# Designing a minibinder for a Methanomicrobiales recombinase

The target is a recombinase from Methanomicrobiales.

Target sequence: MTSEDYEDECEDIELYNENLLSEYKDYLTEKGLTPRTVDKHISNVEFFINDYLMDNEGLEARDGVSEIGVYLGYWYIRKGCWSGPAAIKENASSLKKFYQFMLGKGEISKEDFDDLKEAIKESMPEWIATVKRYLDEDIEDMDEVWGF

Starting binder sequence: MKPEDRRALPELIRKAKTAEEVEELIRLFREALGEELTQEDYAFLLAGQNDSAQRRRVVEAVKEVMQ

Co-folded model of the target and the binder:
């Protein structure tokens, strides 16, 4: 994909994401979630699809289903400032709920969703360990922070 | 690492069965890119692995490459 194609796709994806978030907000509200809980999930998902997925190469939300490992194990820890174990768990929960919604829309496959769930299960301990090392003032070696 | 490679390389590494295969994939991508991978690139690749065994293979391979 060329630089020109990349920029055009990012603009199109941002417009799509705006509509997608509006639809998802209505979905969560219809499910009976409180406005505060809805806003929290929307905020977490918006940061993922508009900040993370657009930062790399302008990936569509459907293609982000395989990106949770890099997001919670690396990108969010660096960018989500003051993040900690609770924030990692909360974001994982928000993204799982979002991709369950996407599965119901037919935007991802059941296999994609099952892979997401497995990635969360297998990786949560390492994500938590990594964010703790990142926040540890006694660990100055970034190779150690990232697990090398 | 270029955005398109950030998607492709972690997927290829997930299929590797040994640290030596991971190392080979990393070296091939470095040659294709014409430049070194950064510490952040390696952290990115490690984070892209779904299980502890694969993460250990990546750690072993990266230590070899960074020598």
């Amino acid at each position: 994909m060329t630089s020109e194609d990349y920029e055009d796709e990012c603009e199109d994806i941002e417009l799509y994401n705006e509509n997608l978030l509006s639809e998802y907000k209505d979905y969560l509200t219809e499910k009976g979630l409180t406005p505060r809980t809805v806003d929290k999930h929307i905020s977490n998902v918006e940061f993922f699809i508009n900040d993370y997925l657009m930062d790399n190469e302008g990936l569509e939300a459907r293609d982000g289903v395989s990106e949770i490992g890099v997001y919670l194990g690396y990108w969010y820890i660096r960018k989500g400032c003051w993040s900690g174990p609770a924030a990692i768990k909360e974001n994982a929960s928000s993204l799982k709920k979002f991709y369950q919604f996407m599965l119901g829309k037919g935007e991802i496959s059941k296999e994609d969703f099952d892979d997401l769930k497995e990635a969360i299960k297998e990786s949560m301990p390492e994500w938590i360990a990594t964010v703790k090392r990142y926040l540890d003032e006694d660990i100055e070696d970034m190779d150690e922070v990232w697990g090398f | 690492m270029k955005p398109e490679d950030r998607r492709a390389l972690p997927e290829l590494i997930r299929k590797a069965k040994t640290a030596e295969e991971v190392e080979e994939l990393i070296r091939l991508f470095r040659e294709a890119l014409g430049e070194e991978l950064t510490q952040e690139d390696y952290a990115f690749l490690l984070a892209g692995q779904n299980d502890s065994a694969q993460r250990r293979r990546v750690v072993e391979a990266v230590k070899e490459v960074m020598q």

Every structure and outcome here is predicted; none comes from a measurement.

## Round 1: Arg14→Asn + Ala47→Ile

The binder's Arg14, in helix 1, grazes the target's Ser66, while Ala47, in helix 3, rests against the target's Gly73. What happens with asparagine and isoleucine in their places?

The pair is predicted to weaken binding, so the starting sequence remains the working design. The variant has no reliable placement on the target. Glycine lets a neighboring helix come very close, so branched isoleucine may not fit, though either mutation could be responsible.

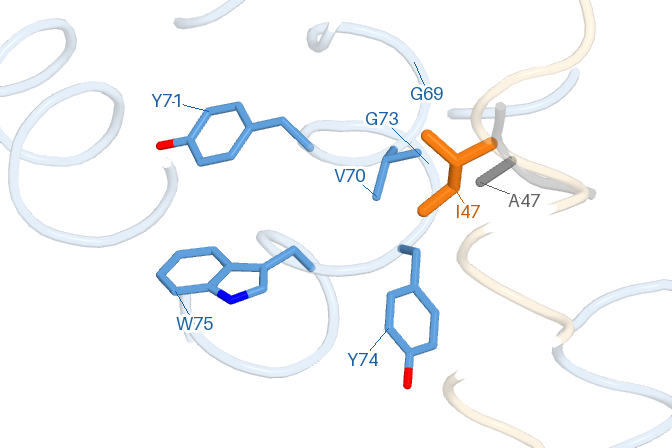
Ala47→Ile, overlaid on the earlier design's pose, with the old side chain gray, the new one orange and target residues, including Val70, Gly73 and Tyr74, blue. These views use one predicted model apiece and draw its polar contacts as dashes; the text follows the consensus of the predictions, so the two can differ.

## Round 2: Ala43→Met

Ala43, in binder helix 3, nestles against the target's Tyr74 and Trp146. How does a long, flexible methionine fare beside these rings?

The calculation disfavors it, and alanine stays. No dependable bound structure emerges, but the rings plausibly leave room for little more than a methyl group.

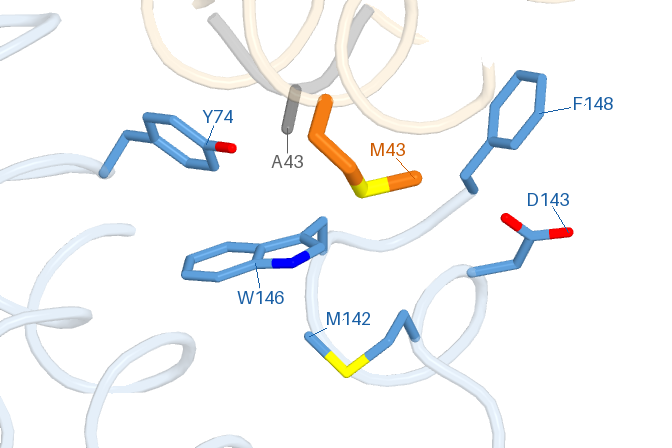
Ala43→Met among the target's Tyr74, Met142, Trp146 and Phe148.

## Round 3: Arg6→Trp + Val59→Asn

Arg6, in binder helix 1, brushes the target's Asn56, and Val59, in helix 4, lies against the target's Phe148. What if the first becomes aromatic and the second polar?

The result is a predicted loss, and neither mutation is kept. The new contacts are uncertain. Asparagine's amide is probably a poorer partner for a phenyl ring than valine, although the bulky tryptophan may also contribute.

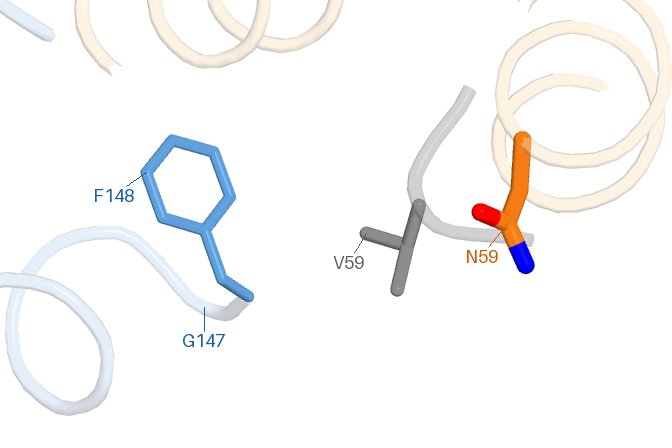
Val59→Asn beside the target's Gly147 and Phe148.

## Round 4: Lys63→Ile

Lys63, in binder helix 4, only just reaches the target's Phe148. Does a hydrophobic isoleucine suit this spot?

It is predicted to weaken binding and is set aside. With no trustworthy model of this complex, the contacts do not explain why.

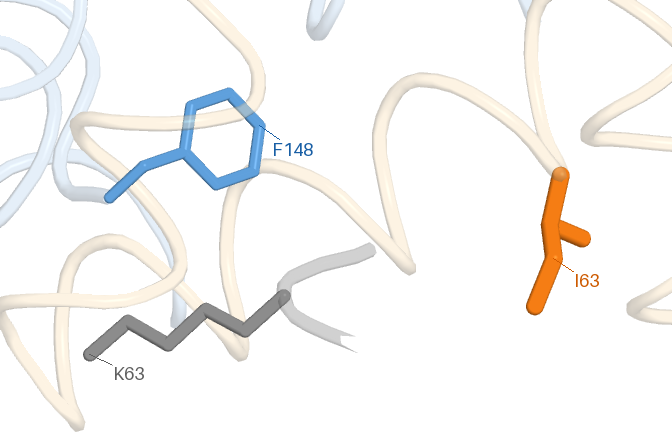
Lys63→Ile, overlaid on the earlier design's pose, near the target's Phe148.

## Round 5: Arg7→Lys

Arg7, in binder helix 1, leans on the target's Leu59. Does it matter which positive residue sits here?

Predicted binding is about the same, and the working design keeps arginine. Lysine's contacts cannot be assigned with confidence, but its similar charge and long hydrocarbon stem may let it serve the same role.

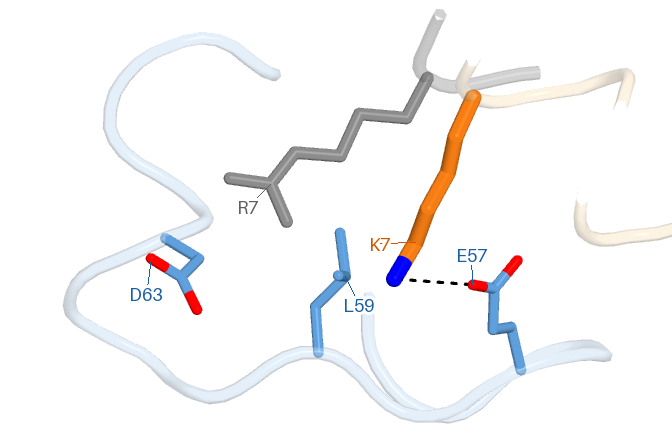
Arg7→Lys with the target's Glu57, Leu59 and Asp63.

## Round 6: Glu4→Leu + Arg55→Ser

Glu4, in binder helix 1, sits near a like charge, the target's Glu57. Arg55, in helix 4, hydrogen-bonds to the target's Ser123 and Glu122 backbone and lies against Glu126. What comes of removing both binder charges?

The calculation disfavors the combination, which is dropped. Its bound arrangement is unresolved. Serine is probably too short to replace arginine's contacts, a cost that could outweigh any relief from repulsion at position 4.

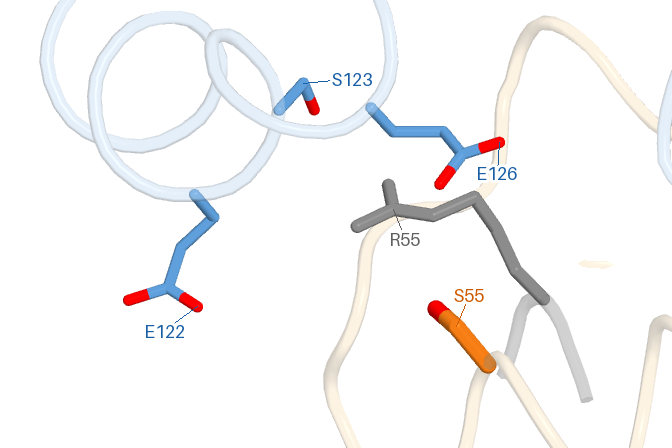
Arg55→Ser, overlaid on the earlier design's pose, with the target's Glu122, Ser123 and Glu126.

## Round 7: Arg6→Leu + Arg14→Gln

These two arginines of binder helix 1 make glancing contact with the target's Asn56 and Ser66, respectively. How do neutral replacements compare?

They leave predicted binding essentially unchanged and are not adopted. Neither holds a steady contact. Elsewhere, the binder's Arg7 gains a salt bridge to the target's Glu67, and Arg55 loses its packing against the target's Glu126. The two replaced arginines seem to contribute little at this stage.

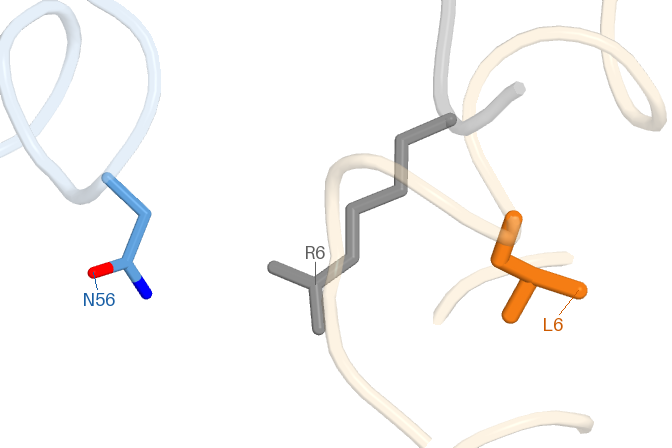
Arg6→Leu near the target's Asn56.

## Round 8: Pro10→Gln

Pro10 lies within binder helix 1 and has no lasting contact with the target. Does glutamine here make a difference?

It brings a large predicted gain and enters the working design. Gln10 merely skims the target's Val70. The binder's Arg7 and Arg55 change contacts just as in round 7, where the outcome did not move. A likelier cause is the backbone: proline lacks the amide hydrogen that helices use for hydrogen bonding, so replacing it may steady helix 1.

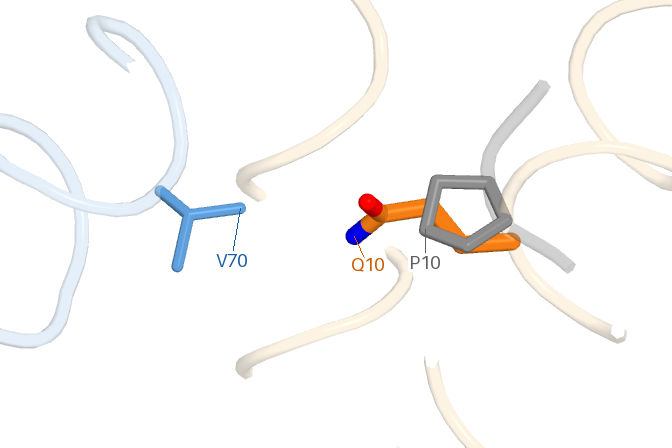
Pro10→Gln beside the target's Val70.

## Round 9: Ala43→Leu

The binder's Ala43 still sits against the target's Tyr74 and Trp146. Is leucine, a common partner for aromatic rings, a match for them?

The predicted loss is large, so Ala43 remains. The variant cannot be placed reliably, but with both leucine and methionine disfavored, limited space is the simplest inference.

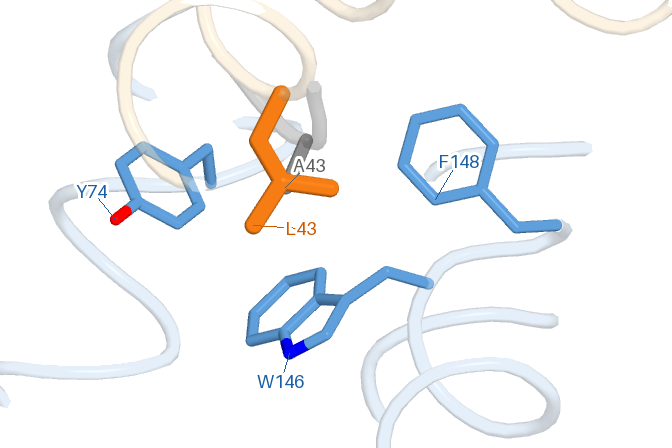
Ala43→Leu with the target's Tyr74, Trp146 and Phe148.

## Round 10: Glu40→Met + Val62→Met

Glu40, in binder helix 3, lies along the target's Tyr74, and Val62, in helix 4, meets the target's Phe148. What do two methionines do here?

They are predicted to weaken binding greatly, and both are discarded. No clear binding geometry results. Losing the glutamate's charge or crowding the target's Phe148 could be to blame; this round cannot separate the two.

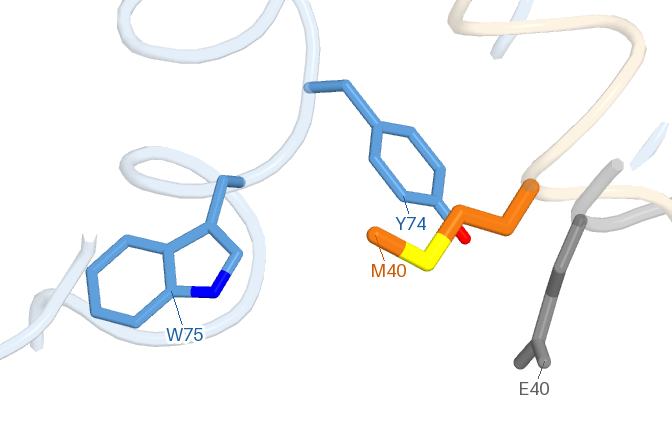
Glu40→Met next to the target's Tyr74 and Trp75.

## Round 11: Ser52→Phe

Ser52, at the start of binder helix 4, lightly touches the target's Glu122. How does a phenyl ring compare with the small hydroxyl?

Phenylalanine is disfavored by the calculation, and serine stays. The ring makes the same marginal contact, so it probably leaves hydrophobic surface exposed beside a charged residue.

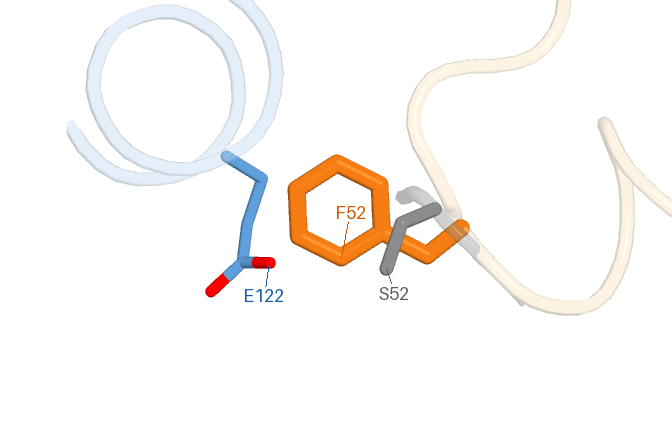
Ser52→Phe near the target's Glu122.

## Round 12: Gln10→Trp

The binder's Gln10 just brushes the target's Val70. What does the much larger tryptophan offer?

A predicted loss follows, leaving glutamine in place. Trp10 grazes the target's Ser66 and Glu67 instead, polar neighbors that probably give its ring little shelter.

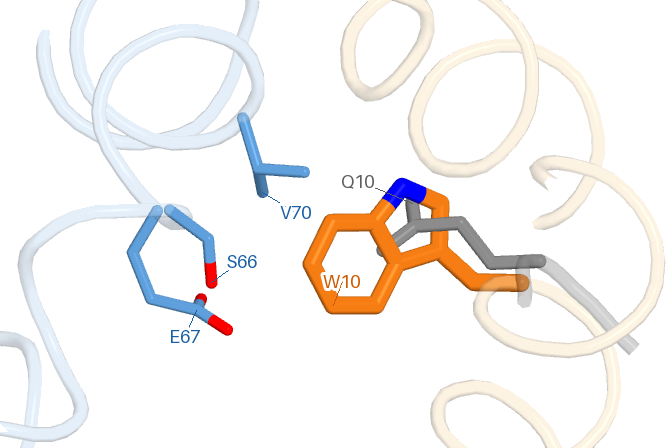
Gln10→Trp with the target's Ser66, Glu67 and Val70.

## Round 13: Phe44→Met

Phe44, in binder helix 3, presses against the target's Val70 and Tyr74. What happens when its rigid ring becomes a flexible chain?

Methionine is predicted to strengthen binding greatly and joins the working design. It touches the same two residues, while other contacts rearrange. The binder's Arg6 takes over from Arg7 in the salt bridge to the target's Glu67, and Arg7 now hydrogen-bonds to the target's Asn56 and rests on Leu59. The binder's Lys63 loses its packing against the target's Phe148. Methionine may mold to this patch in a way that lets helix 1 settle better.

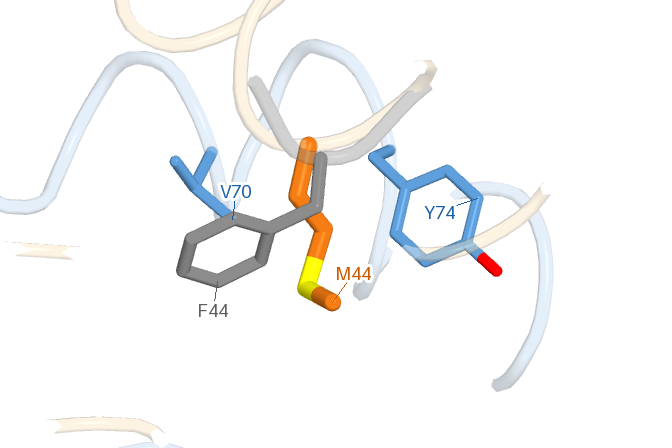
Phe44→Met against the target's Val70 and Tyr74.

## Round 14: Gln10→Asn + Met66→Arg

The binder's Gln10 now skims the target's Ser66, Glu67 and Val70, while Met66, at the end of helix 4, has no steady partner. What follows from a shorter amide and an added positive charge?

The calculation favors the pair, and both are carried forward. Arg66 forms a salt bridge with the target's Asp143, and Asn10 stays in light contact with Val70. The binder's Arg6 gains packing against the target's Val70, Arg14 hydrogen-bonds to the target's Ser66 backbone, and Glu40 loses a salt bridge to the target's Arg78. The new charge pair is a plausible reason, but neither mutation is tested alone.

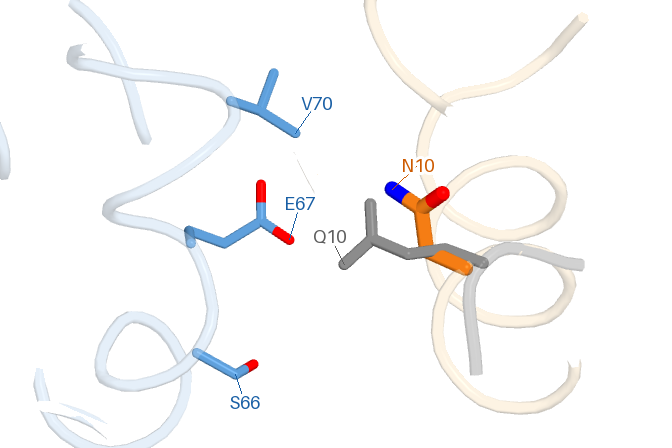
Gln10→Asn beside the target's Ser66, Glu67 and Val70.

## Round 15: Arg55→Tyr + Arg66→Tyr

In binder helix 4, Arg55 engages the target's Glu122 backbone, Ser123 and Glu126, and Arg66 pairs with the target's Asp143. Can tyrosines do these jobs?

The outcome is a large predicted loss, so both arginines stay. Tyr55 hydrogen-bonds to the target's Glu126, and Tyr66 to its Asp143 while also touching Phe148. Neutral hydroxyls apparently cannot replace positive charges on this acidic surface, though each position's share is unknown.

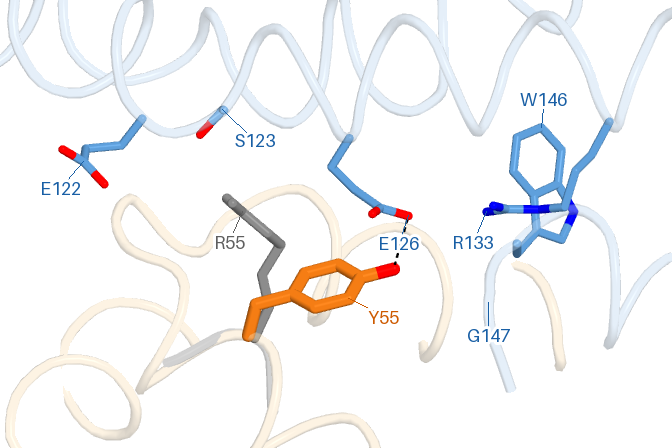
Arg55→Tyr with target residues including Glu122, Ser123 and Glu126.

## Round 16: Met44→Val + Val59→Met

The binder's Met44 rests on the target's Val70 and Tyr74, while Val59 now only grazes the target's Gly147 and Phe148. What if they trade side chains?

The swap is predicted to weaken binding and is not kept. Val44 retains both partners and Met59 settles against the target's Phe148, but the binder's Arg6 and Arg14 lose the contacts gained in round 14. Short, branched valine may fill the patch less well, or Met59 may nudge the binder aside.

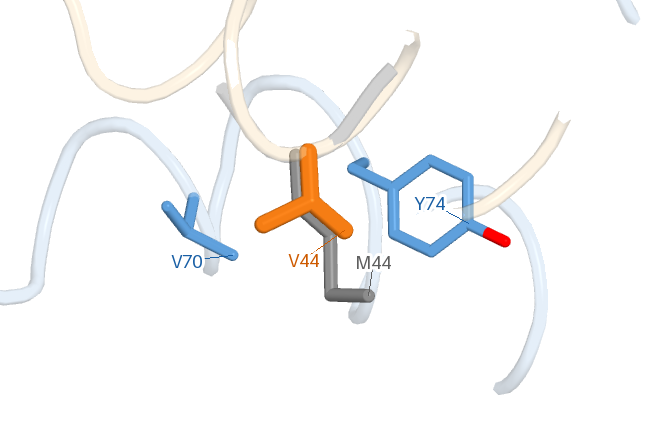
Met44→Val facing the target's Val70 and Tyr74.

## Round 17: Met44→Phe

The binder's Met44 covers the target's Val70 and Tyr74. With Asn10 and Arg66 now present, how does the original phenylalanine fare?

The calculation strongly disfavors it, and methionine remains. The ring reaches the same partners, but the binder's Arg6 and Arg7 both lose contact with the target's Glu67, and Arg6 also leaves Val70. Together with round 13, this suggests that position 44 influences how helix 1 meets the target.

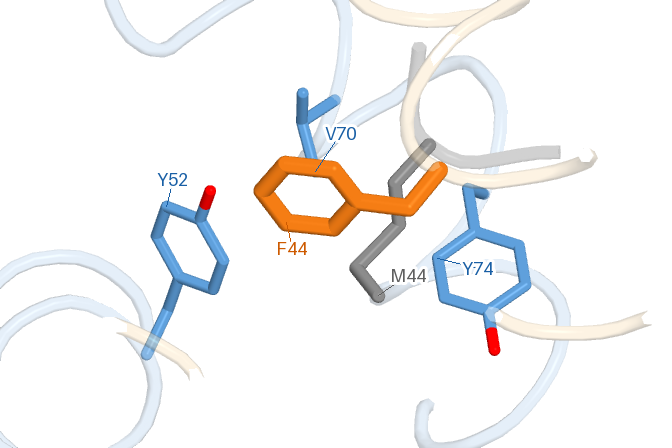
Met44→Phe with the target's Tyr52, Val70 and Tyr74.

## Round 18: Pro3→Asp

Pro3, at the start of binder helix 1, touches the target's Asn56 and Glu57. What does replacing this proline with aspartate do?

Predicted binding holds about level, and proline is retained. Asp3 still meets the target's Asn56, and the binder's Glu4 gains a backbone hydrogen bond to the target's Glu57. Proline is well tolerated in a helix's first turn, which may explain the contrast with position 10.

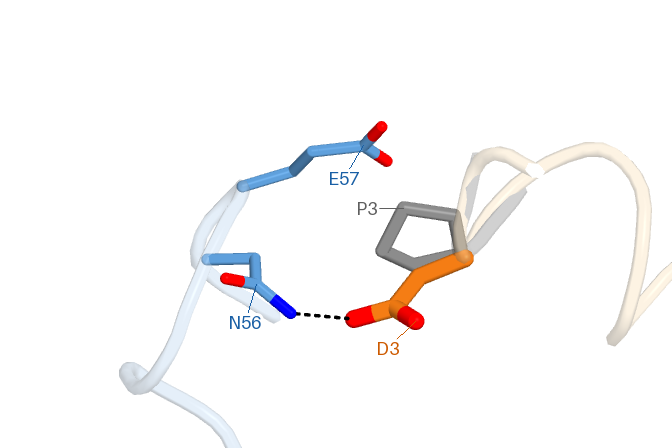
Pro3→Asp beside the target's Asn56 and Glu57.

## Round 19: Arg7→Thr + Leu46→Ser

The binder's Arg7 lies against the target's Leu59 and Glu67, and Leu46, in helix 3, covers the target's Gly147 and Phe148. How do two small polar residues compare?

They are predicted to weaken binding sharply, and neither is adopted. Thr7 hydrogen-bonds to the target's Glu57 and Ser46 still touches its Phe148, but the binder's Arg6 and Arg14 lose their round 14 contacts. Reduced hydrophobic packing and the lost positive charge could both contribute.

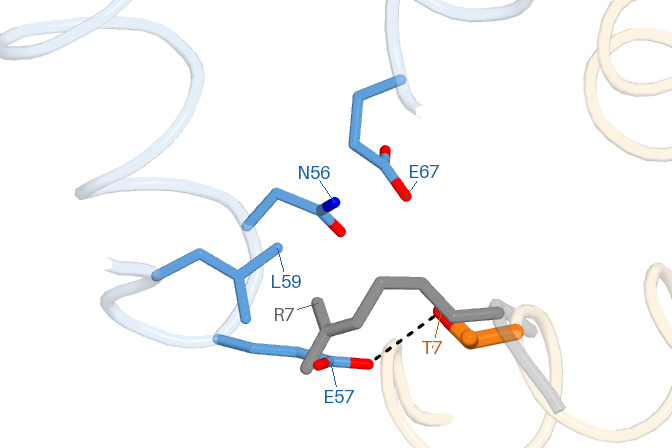
Arg7→Thr with the target's Asn56, Glu57, Leu59 and Glu67.

## What this target wants from a binder

The best design overall is that of round 14. It differs from the start by Pro10→Asn + Phe44→Met + Met66→Arg, with a large predicted gain and a confidently modelled interface.

Final binder sequence: MKPEDRRALNELIRKAKTAEEVEELIRLFREALGEELTQEDYAMLLAGQNDSAQRRRVVEAVKEVRQ

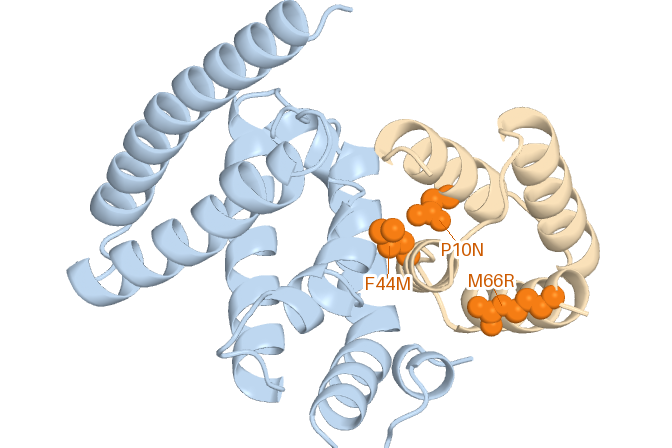
The whole complex, with the target pale blue, the binder pale orange and the side chains that differ from the start as orange spheres.

In binder helix 3, the predictions favor close fit over bulk: flexible Met44 on the target's Val70 and Tyr74, and small Ala43 against its Tyr74 and Trp146. They also favor keeping Ala47 opposite the target's Gly73, and the binder's hydrophobic Leu46, Val59 and Val62 around the target's Phe148, although that evidence comes from paired mutations.

Around this core, they favor arginines facing acidic and polar groups: Arg55 at the target's Glu122, Ser123 and Glu126, and Arg66 at its Asp143, again judged from pairs. The binder's Arg6 and Arg7 both reach the target's Glu67 in the best design, and position 10 does best with a modest polar amide.

The calculations disfavor proline in the middle of helix 1, larger side chains at position 43, phenylalanine at 44, and hydrophobic replacements at the lightly touching positions 10, 52 and 63.